# Side-chain requirements of a minibinder against a DUF5640 domain-containing protein

The target was a DUF5640 domain-containing protein from the Bacteroidota/Chlorobiota group. Its binding site comprised a face of β-strands, where hydrophobic side chains lay among charged and polar ones, together with neighbouring loops and the C-terminal tail.

Target sequence: MKIITIVLLLSSLSINNKLEGIWKSTDSNTVKYLNFKSDGKLLEIKSKETNSYDFSTKENFIQLELKNGGIMEQSFYIEGDTLILQSFVDGKQIINKFVKEKLAL

Starting sequence of the 91-residue minibinder: MLKEIVKILKELAKEKNIDINLKAVEKDEDEEEPLLIIVEVPENDYYLYALYWKKEKKFSYGVGDGSSNADEKIPLKEFLEELKKFLEEVQ

Backbone model:
């Protein structure tokens, strides 16, 4: 039991490192950035609002703690510089794609 | 513009004796795409984000406590006053 738990935690930490950084939505109709920080915070930056969530990962899933205390789970996949997030809203699958941004500084 | 903003931010942080981390994303020559600036204060887990709307020469910003609303765009002088308030709060 304890050995299996340790392995799962190490896998999650490795995936978190790949998520770290600033990602921009490929949806040309929106201004939306995601900043996955090393401290376990996710900053969602939109043109008119910013949201901050505590996040964690397990395997290929991201869990966000919502403002109301609920949990939102999204599956994720990273292919090269592209982050693909999948979630379900009202029984419909929503897929959002983000490209990792190069810092100017 | 980014270099000027960064210089002002670093001078302000130094005046307040606060360490900050700056991150920025600048898209090409697309005037419709804002410049993103993120100000992080590692000691307190505080952050501020700003979008600089190049065509309007105005800023929108938010503070990262999960409840910020930044739908108002303000000119540089007013934005710098908001940055001063942010840095004073992290002390």
């Amino acid at each position: 039991m304890k050995i299996i738990t340790i392995v799962l935690l190490l896998s999650s930490l490795s995936i978190n490192n790949k998520l770290e950084g600033i990602w921009k939505s490929t949806d040309s109709n929106t201004v939306k950035y995601l900043n996955f920080k090393s401290d376990g915070k996710l900053l969602e930056i939109k043109s008119k609002e910013t949201n901050s969530y505590d996040f964690s990962t397990k395997e290929n899933f991201i869990q966000l703690e919502l403002k109301n205390g609920g949990i939102m789970e999204q599956s994720f996949y990273i292919e090269g510089d592209t982050l693909i997030l999948q979630s379900f809203v009202d029984g419909k699958q929503i897929i959002n794609k983000f490209v990792k941004e190069k810092l100017a500084l | 513009m980014l270099k000027e903003i960064v210089k002002i931010l670093k001078e302000l942080a130094k005046e307040k004796n606060i360490d900050i981390n700056l991150k920025a994303v600048e898209k090409d020559e697309d005037e419709e795409e804002p410049l993103l600036i993120i100000v992080e204060v590692p000691e307190n887990d505080y952050y501020l984000y700003a979008l600089y709307w190049k065509k309007e020469k105005k800023f929108s910003y938010g503070v990262g406590d999960g409840s910020s609303n930044a739908d108002e765009k303000i000119p540089l002088k007013e934005f710098l006053e908001e940055l001063k308030k942010f840095l004073e709060e992290v002390q």

All structures and binding effects described here were predicted by computation, and none was measured. At each step, substitutions were made in the best design so far, termed the parent sequence, and the variant was compared with it.

## The central sheet and its flanking loops

In the first step, the predicted outcome of p.Leu51Ala for engagement of the target was a large loss. Leu51, on the binder's third strand, had rested against target Ile45, whereas the alanine variant could not be placed reliably on the target. Shortening the side chain to a methyl group probably removed hydrophobic bulk needed between the two sheets.

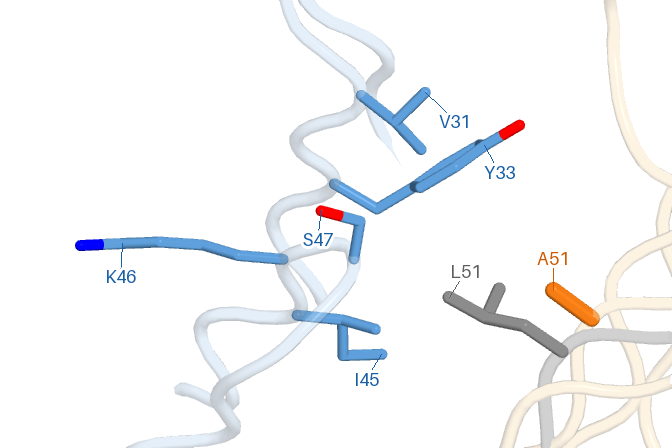
The p.Leu51Ala substitution, with the old side chain in gray, the new one in orange and target residues, including Val31, Tyr33 and Ile45, in blue. The close-ups each come from a single predicted structure, whose polar contacts are dashed; the text counts only contacts that most of the models share.

Introducing p.Lys27Arg, p.Ile38Val and p.Asn69Lys was predicted to lower binding. In the parent, loop residue Lys27 formed a salt bridge with target Glu101, Ile38 on the second strand met target Ile22, and loop residue Asn69 grazed target Lys48. The variant had no dependable binding arrangement, so altered salt-bridge geometry, reduced packing and charge repulsion could not be distinguished as causes.

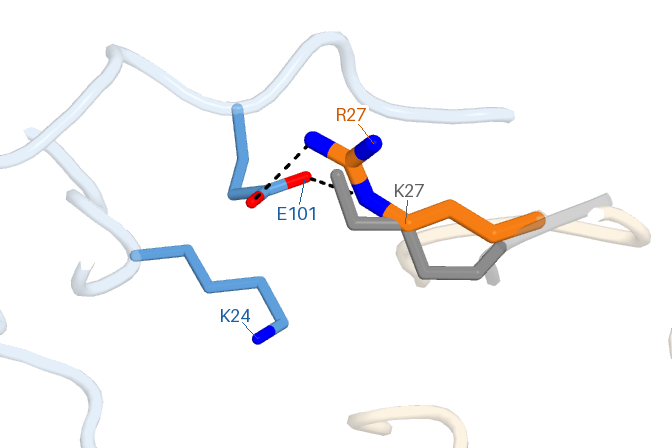
The p.Lys27Arg substitution beside target Lys24 and Glu101.

The combination of p.Ser68Gly, p.Ala70Met and p.Glu89Ser was likely an improvement in computed binding, and it became the parent sequence. Binder loop positions 68 and 70 had only skimmed the target. Gly68 now made a backbone hydrogen bond with target Thr50, while Met70 paired its backbone with target Lys48 and lay across Lys48, Glu49 and Thr50. Position 89, in the binder's second helix, made no lasting contact in either form.

Binder Glu26, Gly66 and Ser67 also gained hydrogen bonds, although some packing against target Ile22 and the tail was lost. Glycine's flexibility and methionine's reach may have helped the loop settle along the target strand, but no substitution could be credited individually.

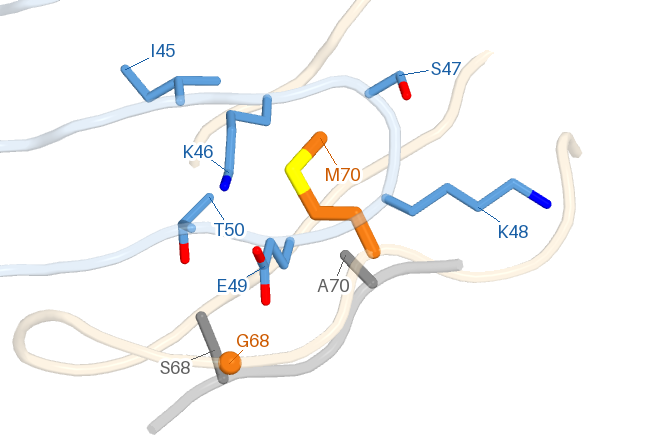
The p.Ala70Met and p.Ser68Gly substitutions alongside target residues Ile45 to Thr50.

For p.Asn69Ile, the modelled outcome was a loss of engagement. Binder Asn69 had lightly touched target Lys48 and Glu49. Isoleucine kept no stable contact, and interactions with target Ile22 and Tyr33 were lost elsewhere. A branched hydrophobic residue may have suited this loop's shape or charged surroundings less well than asparagine.

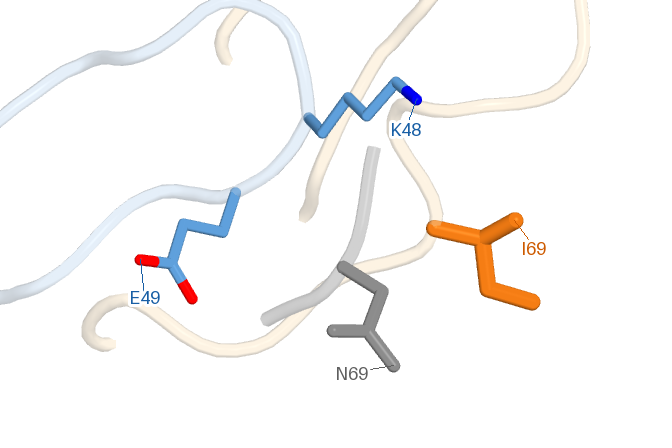
The p.Asn69Ile substitution near target Lys48 and Glu49.

## The segment beside the target's tail

Introducing p.Lys23Gln was expected to weaken binding. Lys23, on the binder's first strand, had sat near the like charge of target Lys37, while glutamine only brushed target Ile22 and Leu103. Removing a repulsion would ordinarily help, so the contacts did not explain this result.

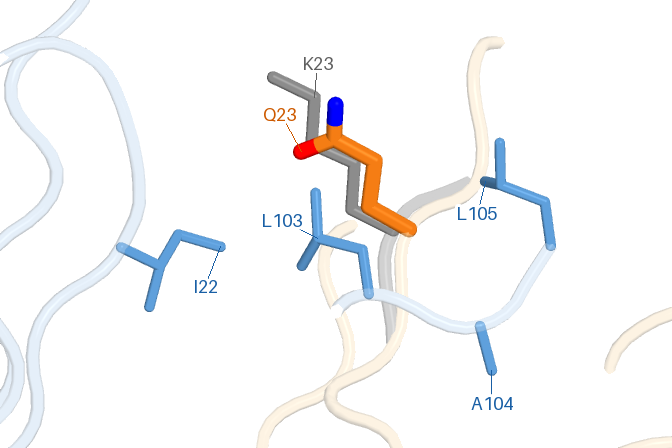
The p.Lys23Gln substitution with target Ile22, Leu103, Ala104 and Leu105.

The substitution p.Val25Ile was likely a setback for predicted binding. Valine in this binder loop had packed against target Glu101, and the larger isoleucine also reached target Ile22 and Tyr33. The contacts offered no reason for the decline, showing that more extensive packing need not make a better design.

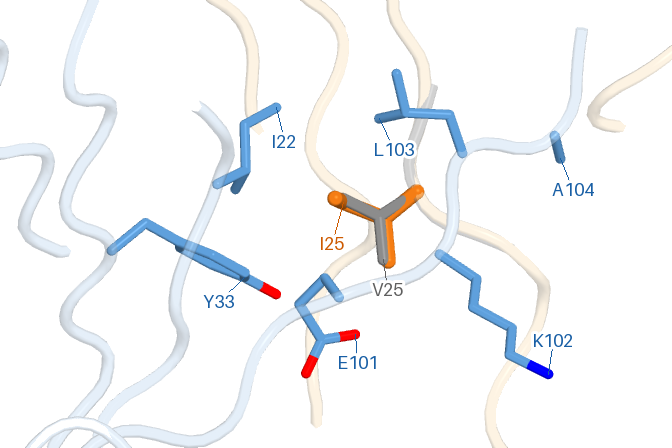
The p.Val25Ile substitution among target Ile22, Tyr33 and Glu101 to Ala104.

## The sheet face and its margins

The computed outcome of p.Leu2Ala, p.Pro34Ala and p.Ser60Asn for engagement was a loss. Shortening Leu2 in the binder's first helix removed its contact with target Leu105. Loop residue Ala34 preserved proline's contacts with target Val31 and Tyr33, and Asn60 on the fourth strand gained a hydrogen bond to the backbone of target Ser47. Binder Leu51 gained packing, while Tyr49 lost its contact with target Thr50. Lost packing or a looser loop might have outweighed the gains, but these effects were not separated.

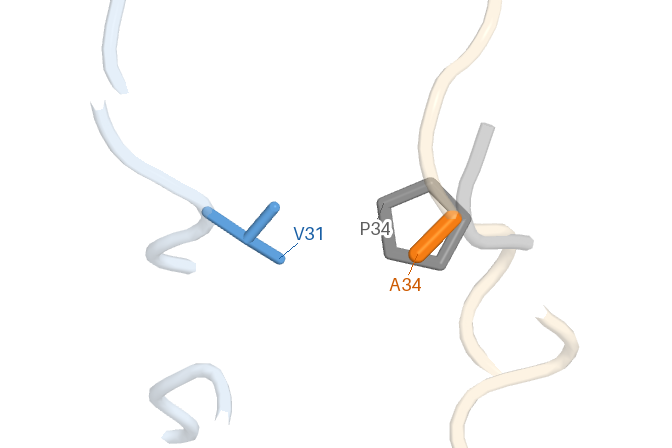
The p.Pro34Ala substitution next to target Val31.

Introducing p.Val6Phe, p.Glu40Tyr and p.Met70Phe was predicted to lower binding sharply. Val6 in the first helix had grazed target Leu105, Glu40 on the second strand had formed a salt bridge with target Lys37, and Met70 had covered target Lys48 to Thr50. No convincing complex emerged. The aromatic rings may have crowded the interface, and tyrosine could not supply glutamate's charge.

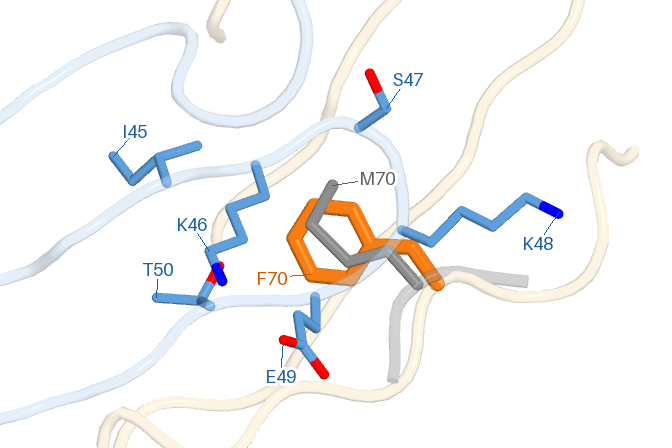
The p.Met70Phe substitution alongside target residues Ile45 to Thr50.

Together, p.Ala24Asn, p.Tyr47Trp and p.Tyr49Thr were likely a major setback for modelled binding. Ala24 on the first strand had paired its backbone with target Ala104 and rested against target Leu105. On the third strand, Tyr47 and Tyr49 had met target Lys37 and Thr50, respectively. The variant's placement was uncertain, perhaps because the tail contact and the sheet face were disturbed at once.

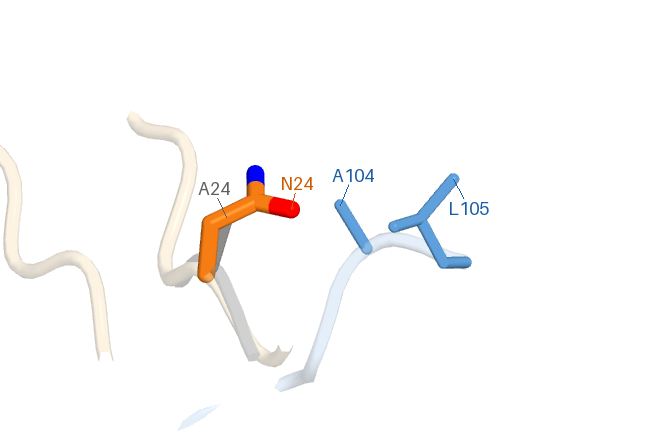
The p.Ala24Asn substitution beside target Ala104 and Leu105.

The predicted outcome of p.Trp53Asp was a loss of engagement. Tryptophan on the binder's third strand had covered target Val31 and Ser47, whereas aspartate made no persistent contact. Hydrogen bonds from binder Glu26 and Pro34 also disappeared, although Val25 regained target Ile22. A short, charged side chain was presumably a poor replacement for a broad ring lying against valine.

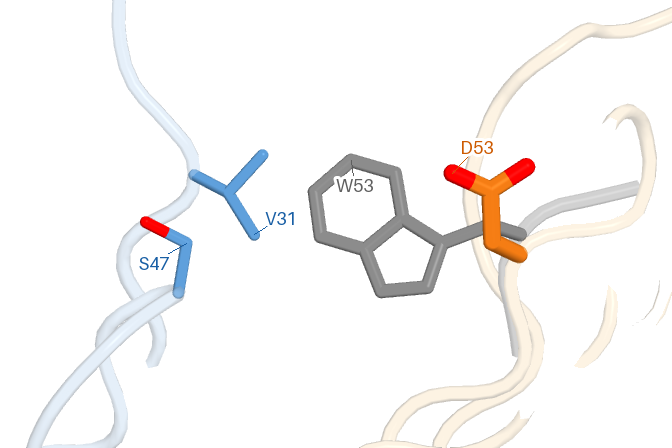
The p.Trp53Asp substitution with target Val31 and Ser47.

Introducing p.Lys27Arg, p.Leu35Thr and p.Leu36Lys was computed to reduce binding greatly, leaving no trustworthy model of the complex. Binder Lys27 had paired with target Glu101. On the second strand, Leu35 had scarcely reached target Tyr33, but Leu36 had nestled among target Ile22, Tyr33 and Ile45. Placing a charge in that hydrophobic patch was a plausible cause, though it was not tested alone.

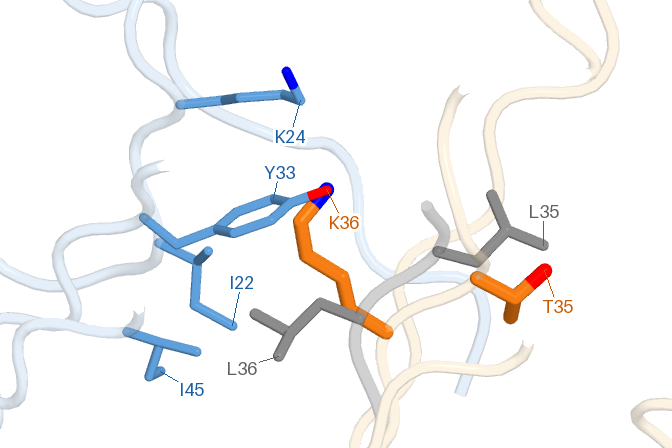
The p.Leu36Lys and p.Leu35Thr substitutions, with the variant superimposed on the parent's pose, near target Ile22, Lys24, Tyr33 and Ile45.

The set p.Leu2Met, p.Leu36Met and p.Tyr47Trp was likely a severe setback for predicted binding. In the parent, Leu2 met target Leu105, Leu36 occupied the hydrophobic patch, and Tyr47 lay against target Lys37. The variant found no reliable position despite broadly conserved chemistry, suggesting that shape mattered. Both variants containing Trp47 had fared very poorly, but each carried other substitutions.

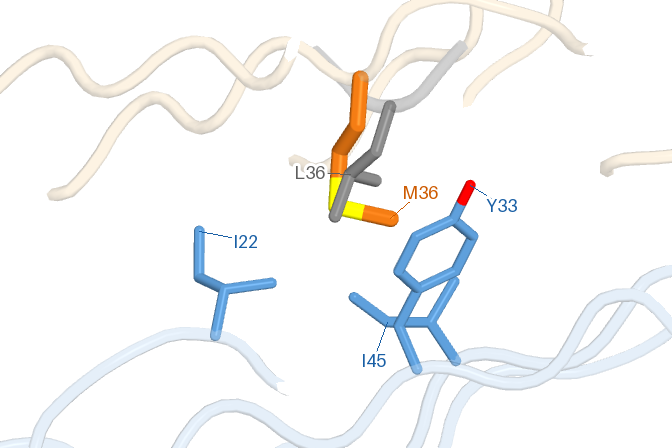
The p.Leu36Met substitution among target Ile22, Tyr33 and Ile45.

## Backbone pairing at the interface edges

The modelled outcome of p.Ala24Met, p.Glu26Arg and p.Asn69Gln for engagement was a loss. Met24 retained alanine's contacts with the target's tail, and Gln69 remained as peripheral as asparagine. Loop residue Arg26 kept the backbone bond to target Lys102 but no longer packed against target Ala104. Gains at binder Lys23, Tyr47 and Asp65 did not compensate. A positive charge near target Lys102 may have been unfavourable, although the cause remained unresolved.

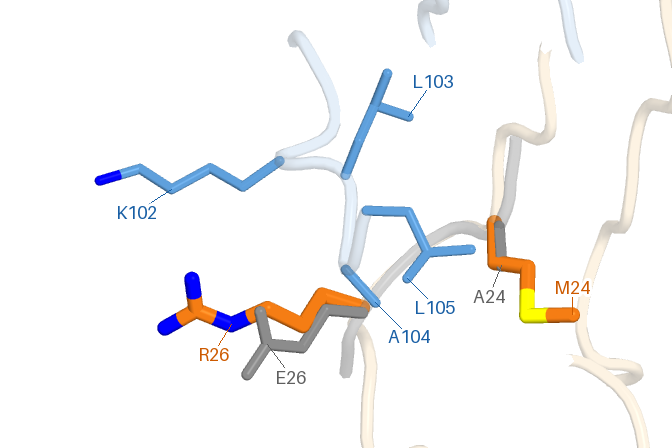
The p.Ala24Met and p.Glu26Arg substitutions along target residues Lys102 to Leu105.

Introducing p.Val25Ile, p.Leu35Ala and p.Met70Gly was expected to lower binding. Ile25 added contacts with target Ile22 and Leu103, while Ala35 lost a marginal one with target Tyr33. Gly70 gave up methionine's packing and the backbone bond to target Lys48, which binder Asp71 now touched, and binder Glu26 and Gly66 lost hydrogen bonds. Weaker anchoring of the loop probably contributed, but p.Val25Ile had already been unfavourable alone.

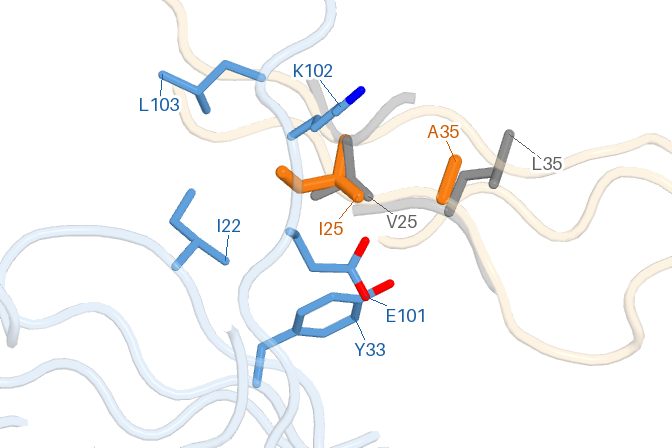
The p.Val25Ile and p.Leu35Ala substitutions with target Ile22, Tyr33 and Glu101 to Leu103.

## The third strand and the periphery

The substitution p.Tyr49Phe was likely a large improvement in predicted binding, and it was carried into the parent sequence. Tyrosine on the third strand had packed against target Thr50, whereas phenylalanine also engaged target Leu43 and Ile45. Because the residues differ only by a hydroxyl, its removal probably let the ring settle on this nonpolar surface without burying a polar group.

Elsewhere, binder Val6 and Val25 regained target Leu105 and Ile22, respectively, and Tyr47 exchanged packing for a hydrogen bond with target Lys37. Binder Asp45 also no longer lay close to the like charge of target Asp39.

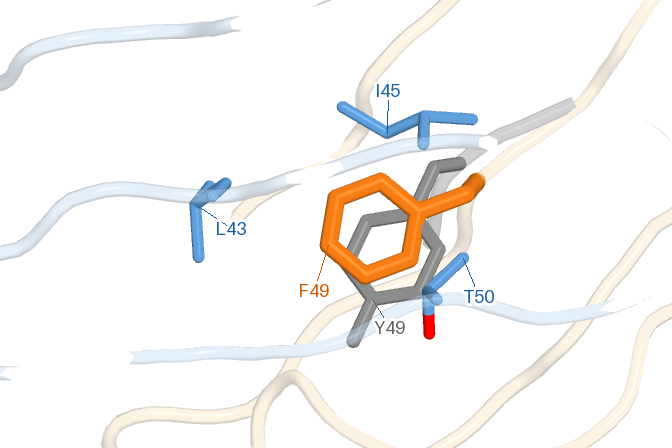
The p.Tyr49Phe substitution beside target Leu43, Ile45 and Thr50.

The computed outcome of p.Leu12Asn, p.Leu22Ile and p.Asn69Ile for engagement was a large loss. Position 12 in the binder's first helix made no stable target contact in either form, and position 22 on its first strand lost a faint one with target Leu105. Binder Ile69 and Gly66 gained backbone pairing with target Ser47 and Thr50, but Ala24 lost target Leu105, and both Pro34 and Trp53 lost target Val31. Asparagine may have destabilised the helix, although p.Asn69Ile had also been unfavourable alone in the previous parent.

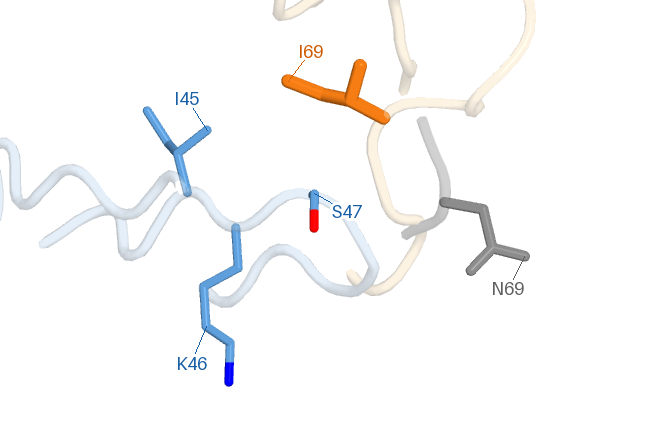
The p.Asn69Ile substitution, with the parent binder superimposed on the variant's pose, near target Ile45, Lys46 and Ser47.

## The interface as a whole

The best design carried p.Tyr49Phe, p.Ser68Gly, p.Ala70Met and p.Glu89Ser. It was predicted to bind far better than the starting design, and its interface was modelled with confidence.

Final sequence: MLKEIVKILKELAKEKNIDINLKAVEKDEDEEEPLLIIVEVPENDYYLFALYWKKEKKFSYGVGDGSGNMDEKIPLKEFLEELKKFLESVQ

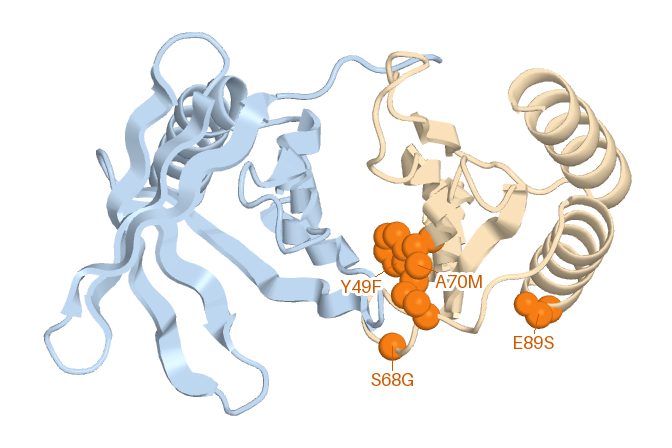
The whole final complex, with the target in pale blue, the binder in pale orange and side chains that differ from the start as orange spheres.

The predictions favoured a hydrophobic binder sheet over the target's nonpolar patch. Binder Leu36 met target Ile22, Tyr33 and Ile45, and Phe49 offered a ring without a hydroxyl to target Leu43, Ile45 and Thr50. Binder Leu51, finally against target Tyr33, and Trp53, over target Val31 and Ser47, supplied further bulk. Single substitutions supported the choices at positions 49, 51 and 53, whereas the evidence for Leu36 came from combinations.

At the edges, the models favoured backbone pairing, with binder Ala24 and Glu26 along the target's tail, and a flexible Gly68 and a long, nonpolar Met70 along target Lys48 to Thr50. Complementary charges surrounded the core, where binder Lys27, Glu33, Glu40 and Asp45 paired with target Glu101, Lys24, Lys37 and Lys41, respectively. The predictions also favoured keeping binder Lys23, Val25 and Asn69 and, less certainly, Tyr47. They argued against small or charged residues in the hydrophobic centre and, on the evidence of combined substitutions, against extra aromatic bulk around its rim.